Mutating an antibody Fv against an ASCH domain protein

The target is an ASCH domain-containing protein from the cyanobacterial order Nostocales, possibly one domain of a longer chain.

Target sequence: MKAISLWQPWASLIPLGMKQVETRHWSTRYKGDLLICSARRDNSSQETYFYEVVKPINPKLTYNDFPFGMAVAVVNLKNCLLMTNELISKQTSLEISLGLWEVGRYAWMFDNIRPIKPFEVIGRQGLFEVNFNG

Starting Fv: VH: QVQLVESGGGVVQPGRSLRLSCAASGFTFPGLFMHWVRQAPGKGLEWVAIIVDVGNNTYYADSVKGRFTISRDNSKNTLHLQMNSLRAEDTAIYYCARYNIYLTPSGSLKLDVVWGQGTTVTVSS VL: QSVLTQPPSVSEAPRQRVTISCSGSSSNIGIASVNWYQQFPGKAPKLLIYYKDKRPSGVSDRFSGSKSGTSASLAISGLQSEDEAYYYCAAWDSSSLTYVFGGGTKLTVL

This is the structural model for those sequences.
């Protein structure tokens, strides 16, 4: 299964239903099942974002709830869209905060988000392959 | 170019109510967080309330909890503060503020904050 | 009594450096972004420093911030008479789900 890696807390916001779009400076023609993986990287800005943004929205969560270096969800990659002023203007303020929204970047649109029991994955840059049977 | 303009301040007696409004202009996306902050004469800044643009999440300072209600109307780009059971200690300049939190390409965070010019509330007999 | 503690005033000579301290707790400064605001009399506050050490566009590099543990500092180098103002630290408190300000510090340039 093709996979993509995100930093926490953004990776786990996808199976939590808070994040449905990933923003990247690069695109893909691939559509279909995509494994969402959390990177092992953990820096102070990630924890700060959690407590300033995620906690006020979902106060029952703690930063230690999020797994690092693990697969956390399967999504359907529906479209990879070039960002325009029109596309950006249609986003919720939460989606705007959860990504880097600039004209000329790409919005990776997810649907059919399926949380999974987390398992260890060695993440790589870009799209990579993971042996996973759903 | 983005501006916040507060209105609805005035002089009222203790126990009365006021409704403050904050109008945004200069076109921006709605703020994920909108705040009310007040400053009593000769005193420091005191945070009053926050509303999150997701669900009905609101949070209040203990000094106003149960008396004040923050609300927003994104279709009109307005923020409101309903102030009930006003007390002399509520006398202040009331500011609205708009917070936007963004990622940078390096994975760090950027904060963008806009303040209004304030509206004065005086509670006296 | 403010949740964040600042000295009520600081003073220093022109062209010198001054530091303003801000003390909090593990649930605010220990985790959250520490923001600094400058306020001139009769004006709205202005964001000066965010995320402990970042400057918004248009803020002079004479202003710098730092954070260690549950304490933060604002430093102002090359002091000018135009720097006379009130300075407030602020942070989100994740345990009480409130935004908190320090009591403010009046800077005087002698």
């Amino acid at each position: 299964m093709k996979a993509i890696s995100l930093w926490q807390p953004w990776a786990s916001l996808i199976p939590l239903g808070m994040k449905q779009v990933e923003t990247r400076h690069w695109s893909t023609r691939y559509k279909g099942d995509l494994l969402i993986c959390s990177a092992r990287r953990d820096n102070s800005s990630q924890e700060t974002y959690f407590y300033e943004v995620v906690k006020p929205i979902n106060p029952k969560l703690t930063y230690n709830d999020f797994p690092f270096g693990m697969a956390v969800a399967v999504v359907n990659l529906k479209n990879c869209l070039l960002m325009t002023n029109e596309l950006i203007s249609k986003q919720t303020s939460l989606e705007i905060s959860l990504g880097l929204w600039e004209v000329g970047r790409y919005a990776w649109m997810f649907d059919n988000i399926r949380p999974i029991k987390p398992f260890e994955v060695i993440g790589r840059q870009g799209l990579f392959e993971v042996n996973f049977n759903g | 170019q983005v501006q916040l303009v507060e209105s609805g301040g005035g002089v009222v007696q203790p126990g009365r109510s006021l409704r403050l409004s904050c109008a945004a202009s200069g076109f921006t996306f709605p703020g994920l967080f909108m705040h009310w902050v007040r400053q009593a004469p000769g005193k420091g800044l005191e945070w009053v309330a926050i509303i999150v643009d997701v669900g009905n999440n609101t949070y209040y300072a203990d000094s106003v909890k149960g008396r004040f209600t923050i609300s927003r109307d994104n279709s009109k780009n307005t923020l409101h503060l309903q102030m009930n059971s006003l007390r002399a200690e509520d006398t202040a300049i009331y500011y609205c503020a708009r917070y936007n939190i963004y990622l940078t390409p390096s994975g760090s965070l950027k904060l963008d904050v806009v303040w209004g010019q304030g509206t004065t509330v005086t509670v006296s007999s | 009594q403010s949740v964040l503690t600042q000295p009520p005033s600081v003073s220093e000579a022109p062209r010198q450096r001054v530091t303003i301290s801000c003390s909090g707790s593990s649930s605010n400064i220990g985790i959250a972004s520490v923001n600094w605001y400058q306020q001139f009399p009769g004006k709205a506050p202005k964001l000066l420093i965010y995320y402990k050490d970042k400057r918004p566009s248009g803020v002079s590099d004479r202003f710098s911030g730092s954070k260690s543990g549950t304490s933060a500092s604002l430093a102002i180098s090359g002091l000018q008479s135009e720097d006379e103002a009130y300075y407030y630290c602020a942070a989100w408190d994740s345990s009480s789900l409130t935004y908190v300000f320090g009591g403010g510090t009046k800077l005087t340039v002698l």

The site on the target comprises largely helical stretches from Ser44 to Ile57 and from Ile88 to Ser97, with nearby residues such as Trp10 and Leu100. Binder residues are marked VH or VL and numbered sequentially along each chain; unmarked residues belong to the target.

None of these binders has been made or tested, so every structure and binding effect is a prediction. Each candidate is built from and compared with the baseline, the best design so far.

1. Proline in place of VH Ile101: good idea or bad idea for binding? Result: bad idea; predicted binding drops. In CDR-H3, the isoleucine rests against the target's Tyr49 and Val53, and its backbone hydrogen-bonds to Ser97. Proline keeps only Val53, and hydrogen bonds from VL Ile31 and VL Trp92 also disappear. Its ring restricts the backbone and has no amide hydrogen, which may suit this loop poorly. The baseline stays.

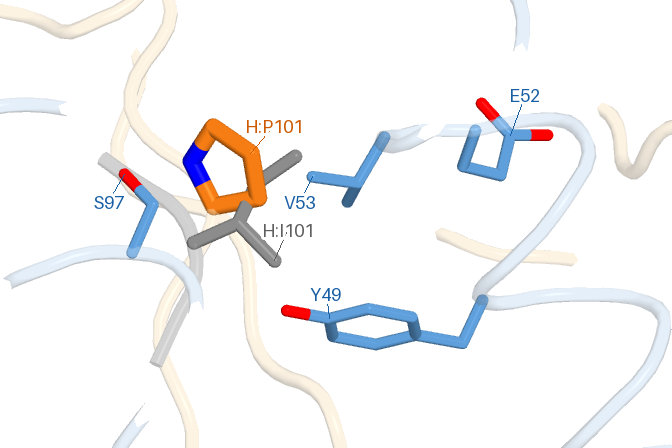
Proline in place of VH Ile101 near the target's Tyr49, Glu52, Val53 and Ser97, with the old side chain gray, the new one orange and target residues blue. Throughout, dashed lines are the polar contacts of just the one model drawn; the discussion ignores those that don't recur across predictions.

2. If we introduce valine in place of VH Tyr59 and histidine in place of VL Ala32, should we expect the binder to improve? Result: no, expect a decline. The CDR-H2 tyrosine lies against the target's Pro56 and hydrogen-bonds to its backbone, whereas the short valine makes no lasting contact. In CDR-L1, histidine replaces alanine's contact with Glu52 by hydrogen bonds to Glu52 and the Tyr51 backbone. Losing the tyrosine may outweigh these gains, though neither mutation is tried alone. Both are dropped.

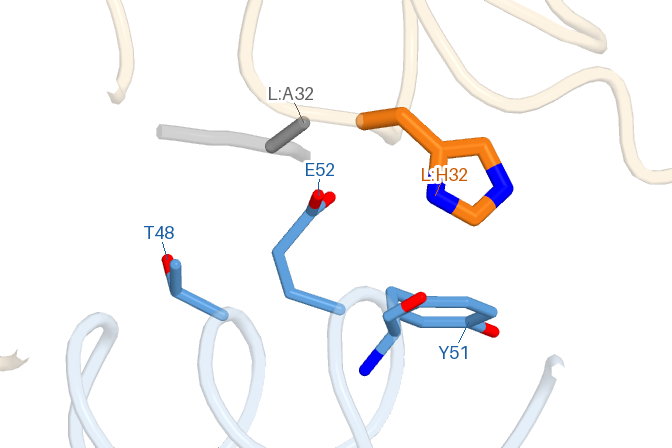
Histidine in place of VL Ala32, with the target's Thr48, Tyr51 and Glu52.

3. With isoleucine in place of VH Leu32 and leucine in place of VL Ala32, is the binder predicted to attach better? Result: no, about as before. In CDR-H1, isoleucine gives up leucine's contacts with the target's Ser93 and Leu94, while the backbone of neighboring VH Gly31 gains a hydrogen bond to Ser97. The new VL leucine leans on Tyr51, where alanine meets Glu52. Several other backbone hydrogen bonds vanish, so gains and losses may cancel. The baseline is unchanged.

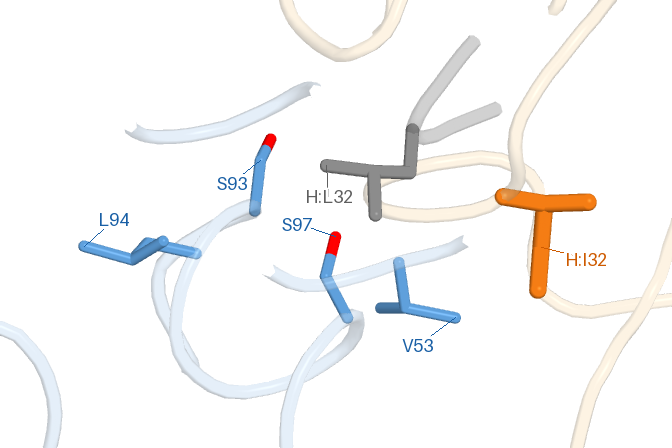
Isoleucine in place of VH Leu32, with the target's Val53, Ser93, Leu94 and Ser97.

4. Alanine in place of VH Val52: good idea or bad idea? Result: neither, really; predicted binding holds steady. The CDR-H2 valine sits against the target's Ile57, which alanine only grazes. VH Phe33 and VH Asn57 close in on Ile57, perhaps making up for the smaller side chain. Valine stays.

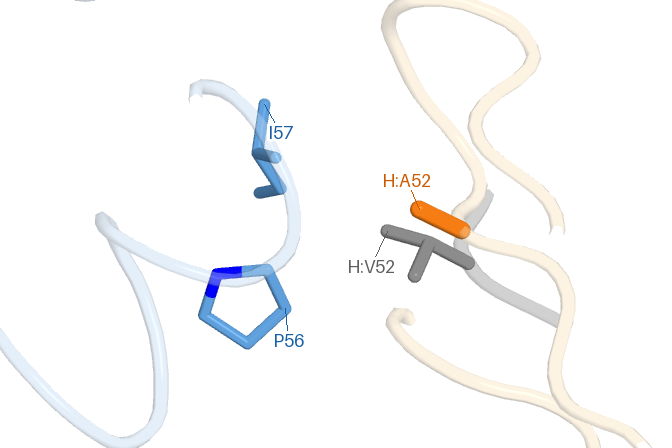
Alanine in place of VH Val52, with the target's Pro56 and Ile57.

5. Should we expect an improvement from alanine in place of VL Leu97? Result: no, a decline is expected. This CDR-L3 leucine only brushes the target's Lys55 and Pro59, and alanine has no stable contact, so the direct change explains little. Hydrogen bonds from VL Ile31, VL Trp92 and VH Ile101 are lost, suggesting that the leucine helps position the surrounding loops. It is retained.

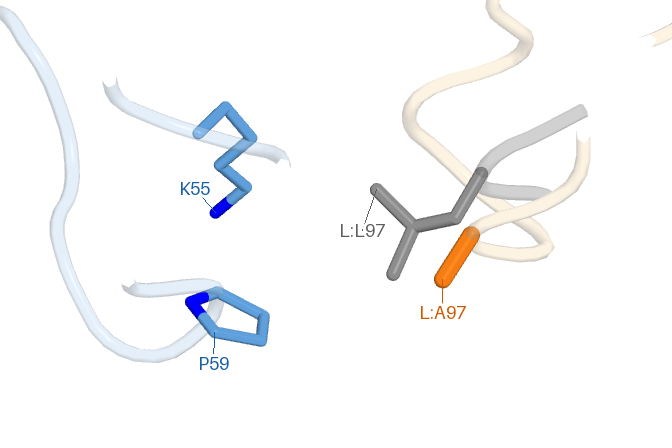
Alanine in place of VL Leu97, with the target's Lys55 and Pro59.

6. Does the binder attach better with serine in place of VH Pro105 and valine in place of VL Ile31? Result: no, it is predicted to attach less well. The CDR-H3 proline offers a nonpolar ring to the target's Leu100, which the polar serine hardly reaches. In CDR-L1, valine keeps isoleucine's contact with Tyr51 but loses Glu47 and the backbone hydrogen bond to Thr48. Either mutation could be responsible, and neither is kept.

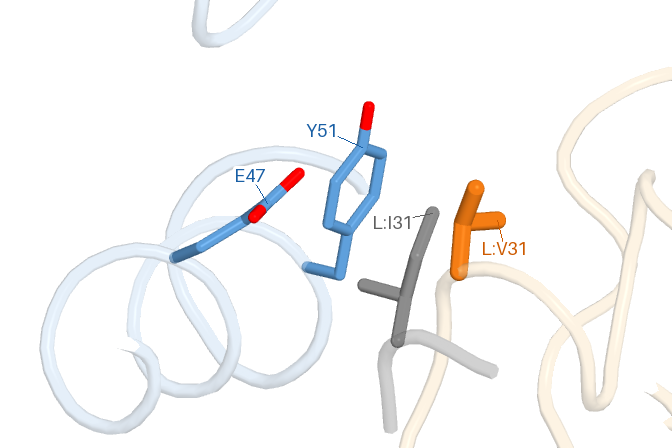
Valine in place of VL Ile31, with the target's Glu47 and Tyr51.

7. Glutamine in place of VH Gly107, with histidine in place of VL Tyr51: good idea or bad idea? Result: neither; computed binding is about level. In CDR-H3, glutamine settles against the target's Trp7, which glycine only skims. In CDR-L2, histidine preserves the tyrosine's contact with Thr48 and adds a hydrogen bond to Glu52. The contacts do not explain why these additions bring no gain. The baseline stands.

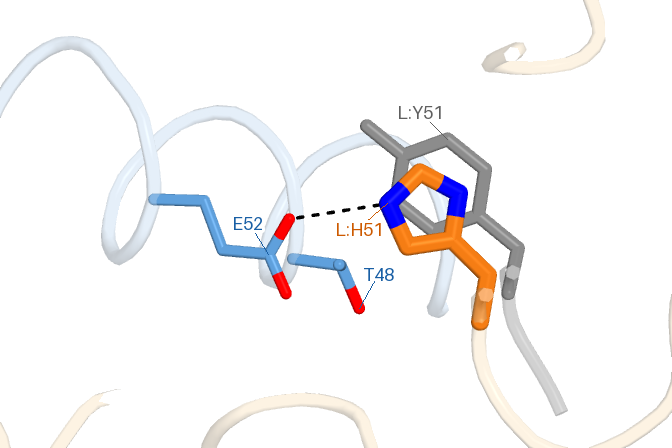
Histidine in place of VL Tyr51, with the target's Thr48 and Glu52.

8. If we introduce isoleucine in place of VH Leu103, should we expect better binding? Result: no, expect no meaningful change. Both isomers give CDR-H3 a hydrophobic surface against the target's Trp10, so the branching seems unimportant. The backbone hydrogen bond from VH Ile101 to Ser97 is lost without evident cost, a hint that it is dispensable. Leucine stays.

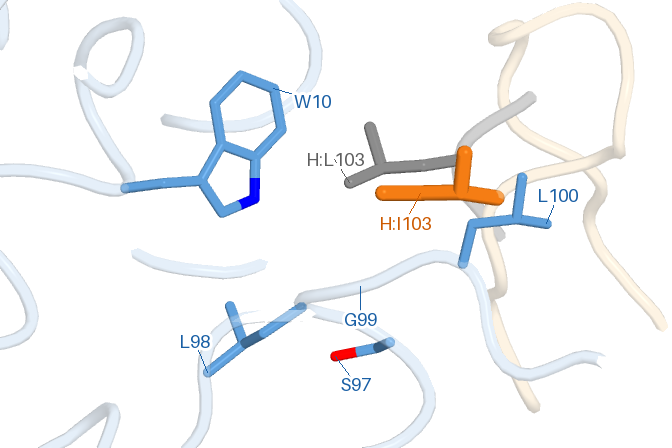
Isoleucine in place of VH Leu103, with the target's Trp10, Ser97, Leu98, Gly99 and Leu100.

9. Does asparagine in place of VH Pro30 make the binder attach better? Result: yes, it is predicted to attach better. The CDR-H1 proline lightly touches the target's Ser93, and asparagine lightly touches Ser93 and Ile96, while VL Tyr51 leaves Thr48. These contacts do not account for the gain. A more flexible backbone or a polar side chain may suit this edge of the site. The candidate becomes the baseline.

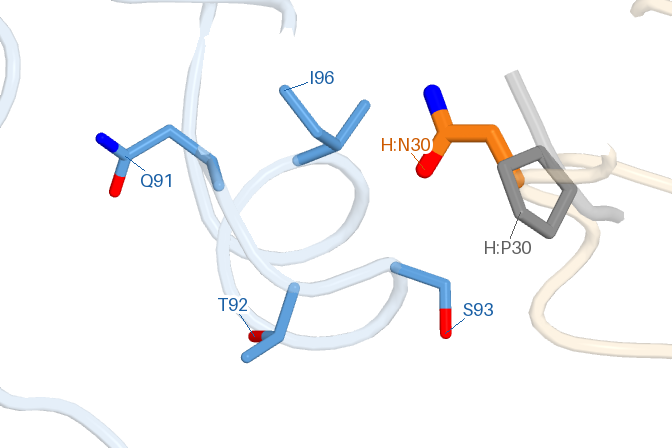
Asparagine in place of VH Pro30, with the target's Gln91, Thr92, Ser93 and Ile96.

10. Tryptophan in place of VH Val52, with threonine in place of VH Ile101: good idea or bad idea? Result: bad idea; predicted binding falls sharply. Tryptophan presses against the target's Ile57, which valine only grazes in this baseline. Threonine trades isoleucine's packing against Glu52 and Val53 for a hydrogen bond to Glu52, and VL Ala32 and VL Ser33 lose hold of that glutamate. Crowding in CDR-H2, lost nonpolar surface in CDR-H3, or both could be the cause. The pair is discarded.

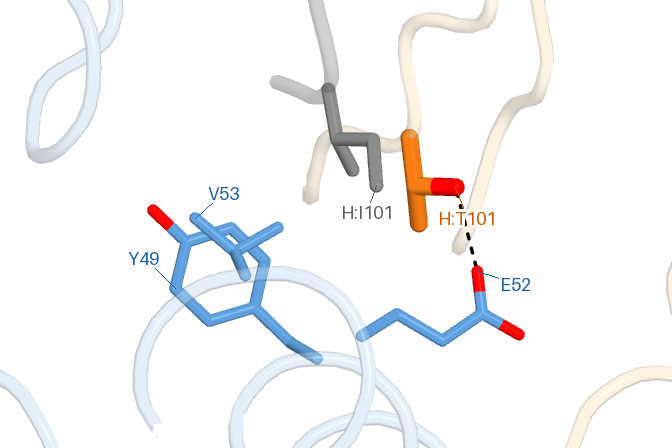
Threonine in place of VH Ile101, with the target's Tyr49, Glu52 and Val53.

11. Should we expect lysine in place of VH Asn57 and leucine in place of VL Tyr51 to improve the binder? Result: no, expect weaker binding. The CDR-H2 asparagine hydrogen-bonds to the target's backbone at Pro56 and Ile57, where the long, flexible lysine makes only glancing contact. The tyrosine now lies against Ser45, whereas leucine merely brushes Thr48. Both positions lose their grip, so the cost cannot be assigned to one. The baseline stays.

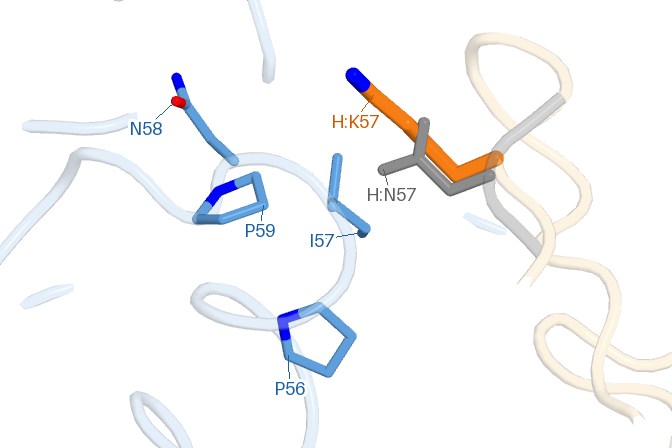
Lysine in place of VH Asn57, with the target's Pro56, Ile57, Asn58 and Pro59.

12. With threonine in place of VH Val52 and glutamine in place of VH Val54, does the binder attach better? Result: yes, the prediction is for tighter attachment. Threonine nestles against the target's Pro56 and Ile57, which valine scarcely meets. Glutamine keeps valine's contact with Leu94 and exchanges Ile57 for Ser93. The backbones of VH Gly31 and VH Asp53 now hydrogen-bond to Ser93, although the Asp53 side-chain bond to it and the VH Asn57 bonds are lost. CDR-H2 may simply sit better overall. Both mutations enter the baseline.

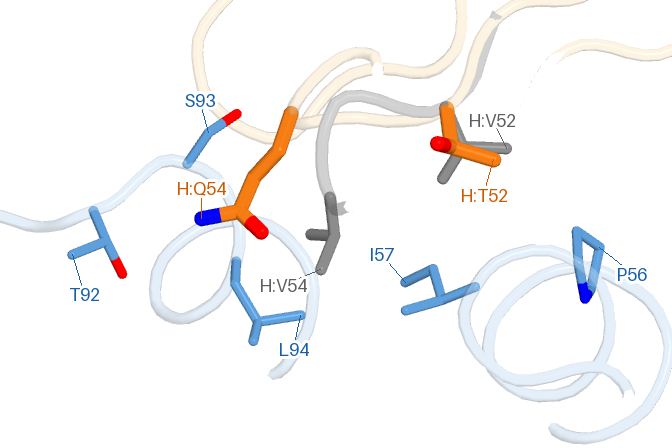
Glutamine in place of VH Val54 and threonine in place of VH Val52, with the old binder overlaid on the new pose and the target's Pro56, Ile57, Thr92, Ser93 and Leu94.

13. Phenylalanine in place of VL Ile31: good idea or bad idea? Result: bad idea; modelled affinity falls. The ring keeps contact with the target's Tyr51 and reaches Glu47, but the backbone hydrogen bond to Thr48 goes. VH Tyr99 and VH Ile101 also part from Glu52, even as VH Asn57 regains its bonds. The bulkier side chain may shift the Fv along this helix. Isoleucine stays.

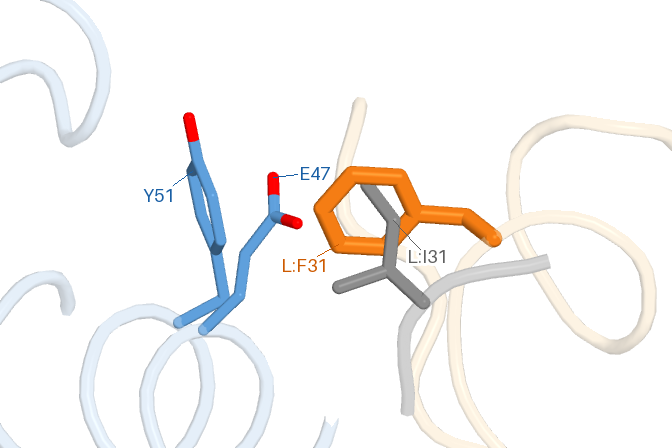
Phenylalanine in place of VL Ile31, with the target's Glu47 and Tyr51.

14. If we introduce arginine in place of VH Asn30 and proline in place of VH Asp53, should we expect the binder to improve? Result: yes, improvement is expected. Where asparagine only skims the target, arginine lies along Ser89 and Ser93 and hydrogen-bonds to the backbone of Ile88 and Gln91, while its own backbone bonds to Ser93. Its long, donor-rich side chain suits exposed carbonyls. Proline gives up aspartate's hydrogen bonds to Ser93, Leu94 and Ser97 but fits against Ile57 and Ser97, and the VH Asn57 bonds return. The pair shares the credit and joins the baseline.

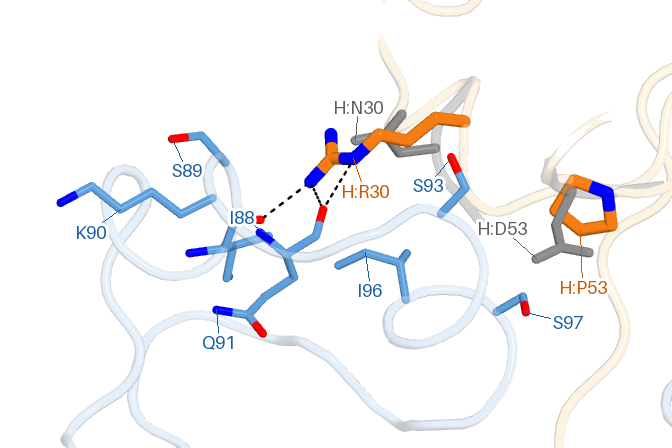
Arginine in place of VH Asn30 and proline in place of VH Asp53, with the target's Ile88, Ser89, Lys90, Gln91, Ser93, Ile96 and Ser97.

15. Does the binder attach better with leucine in place of VH Tyr99 and threonine in place of VL Ile31? Result: no, it is predicted to attach about as before. In CDR-H3, leucine lacks tyrosine's hydrogen bond to the target's Glu52 and finds no other partner. Threonine loses isoleucine's contact with Tyr51 but keeps the backbone hydrogen bond to Thr48. New packing of VH Ile101 against Thr48 and Tyr49 may compensate. Neither mutation is carried forward.

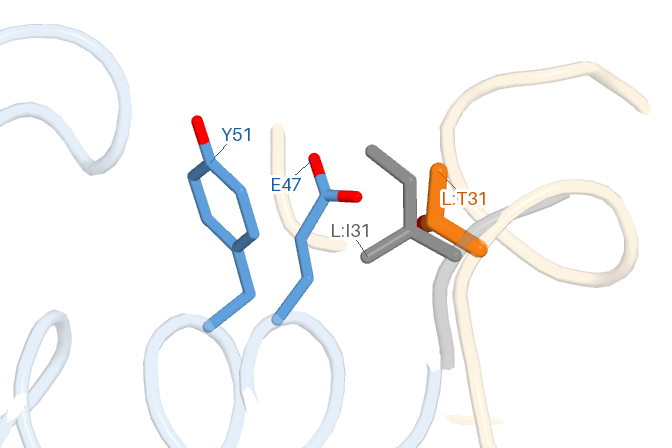
Threonine in place of VL Ile31, with the target's Glu47 and Tyr51.

The best design is candidate 14, carrying VH Arg30, Thr52, Pro53 and Gln54. Its modelled interface is confident, and it is predicted to bind far better than the starting Fv.

Final Fv: VH: QVQLVESGGGVVQPGRSLRLSCAASGFTFRGLFMHWVRQAPGKGLEWVAIITPQGNNTYYADSVKGRFTISRDNSKNTLHLQMNSLRAEDTAIYYCARYNIYLTPSGSLKLDVVWGQGTTVTVSS VL: QSVLTQPPSVSEAPRQRVTISCSGSSSNIGIASVNWYQQFPGKAPKLLIYYKDKRPSGVSDRFSGSKSGTSASLAISGLQSEDEAYYYCAAWDSSSLTYVFGGGTKLTVL

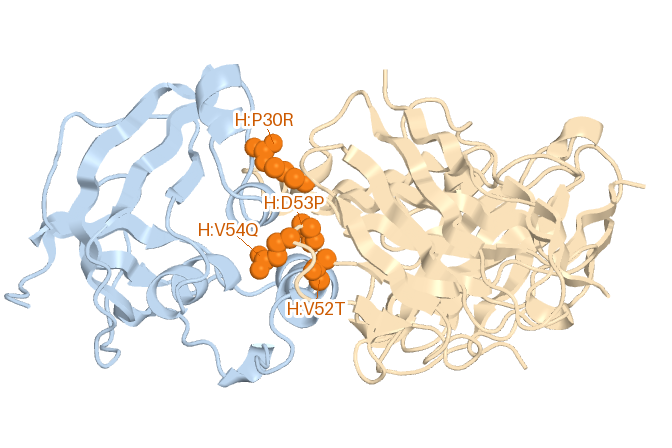
The whole final complex, with the target pale blue, the binder pale orange and side chains that differ from the start as orange spheres.

What does this target want? The predicted gains all come from CDR-H1 and CDR-H2. The predictions favor a polar residue at VH 30, with arginine reaching the target's backbone at Ile88 and Gln91. They favor compact VH Thr52 and Pro53 against Ile57, and VH Gln54 beside Leu94, though each arrives as part of a pair. Around Pro56, they favor keeping the backbone-binding side chains of VH Asn57 and Tyr59, with VH Phe33 and VL Trp92 supplying aromatic packing.

Elsewhere, the predictions favor preserving nonpolar side chains: VH Ile101 against the helix bearing Glu52, leucine or isoleucine at VH 103 against Trp10, VH Pro105 against Leu100, and the peripheral VL Leu97. At VL 31, isoleucine or threonine keeps the backbone hydrogen bond to Thr48.

On these predictions, avoid proline at VH 101, phenylalanine at VL 31 and alanine at VL 97, and be wary of combining tryptophan at VH 52 with threonine at VH 101. Extra hydrogen bonds to Glu52 are no sure route forward, since no candidate that places a new one there is predicted to improve.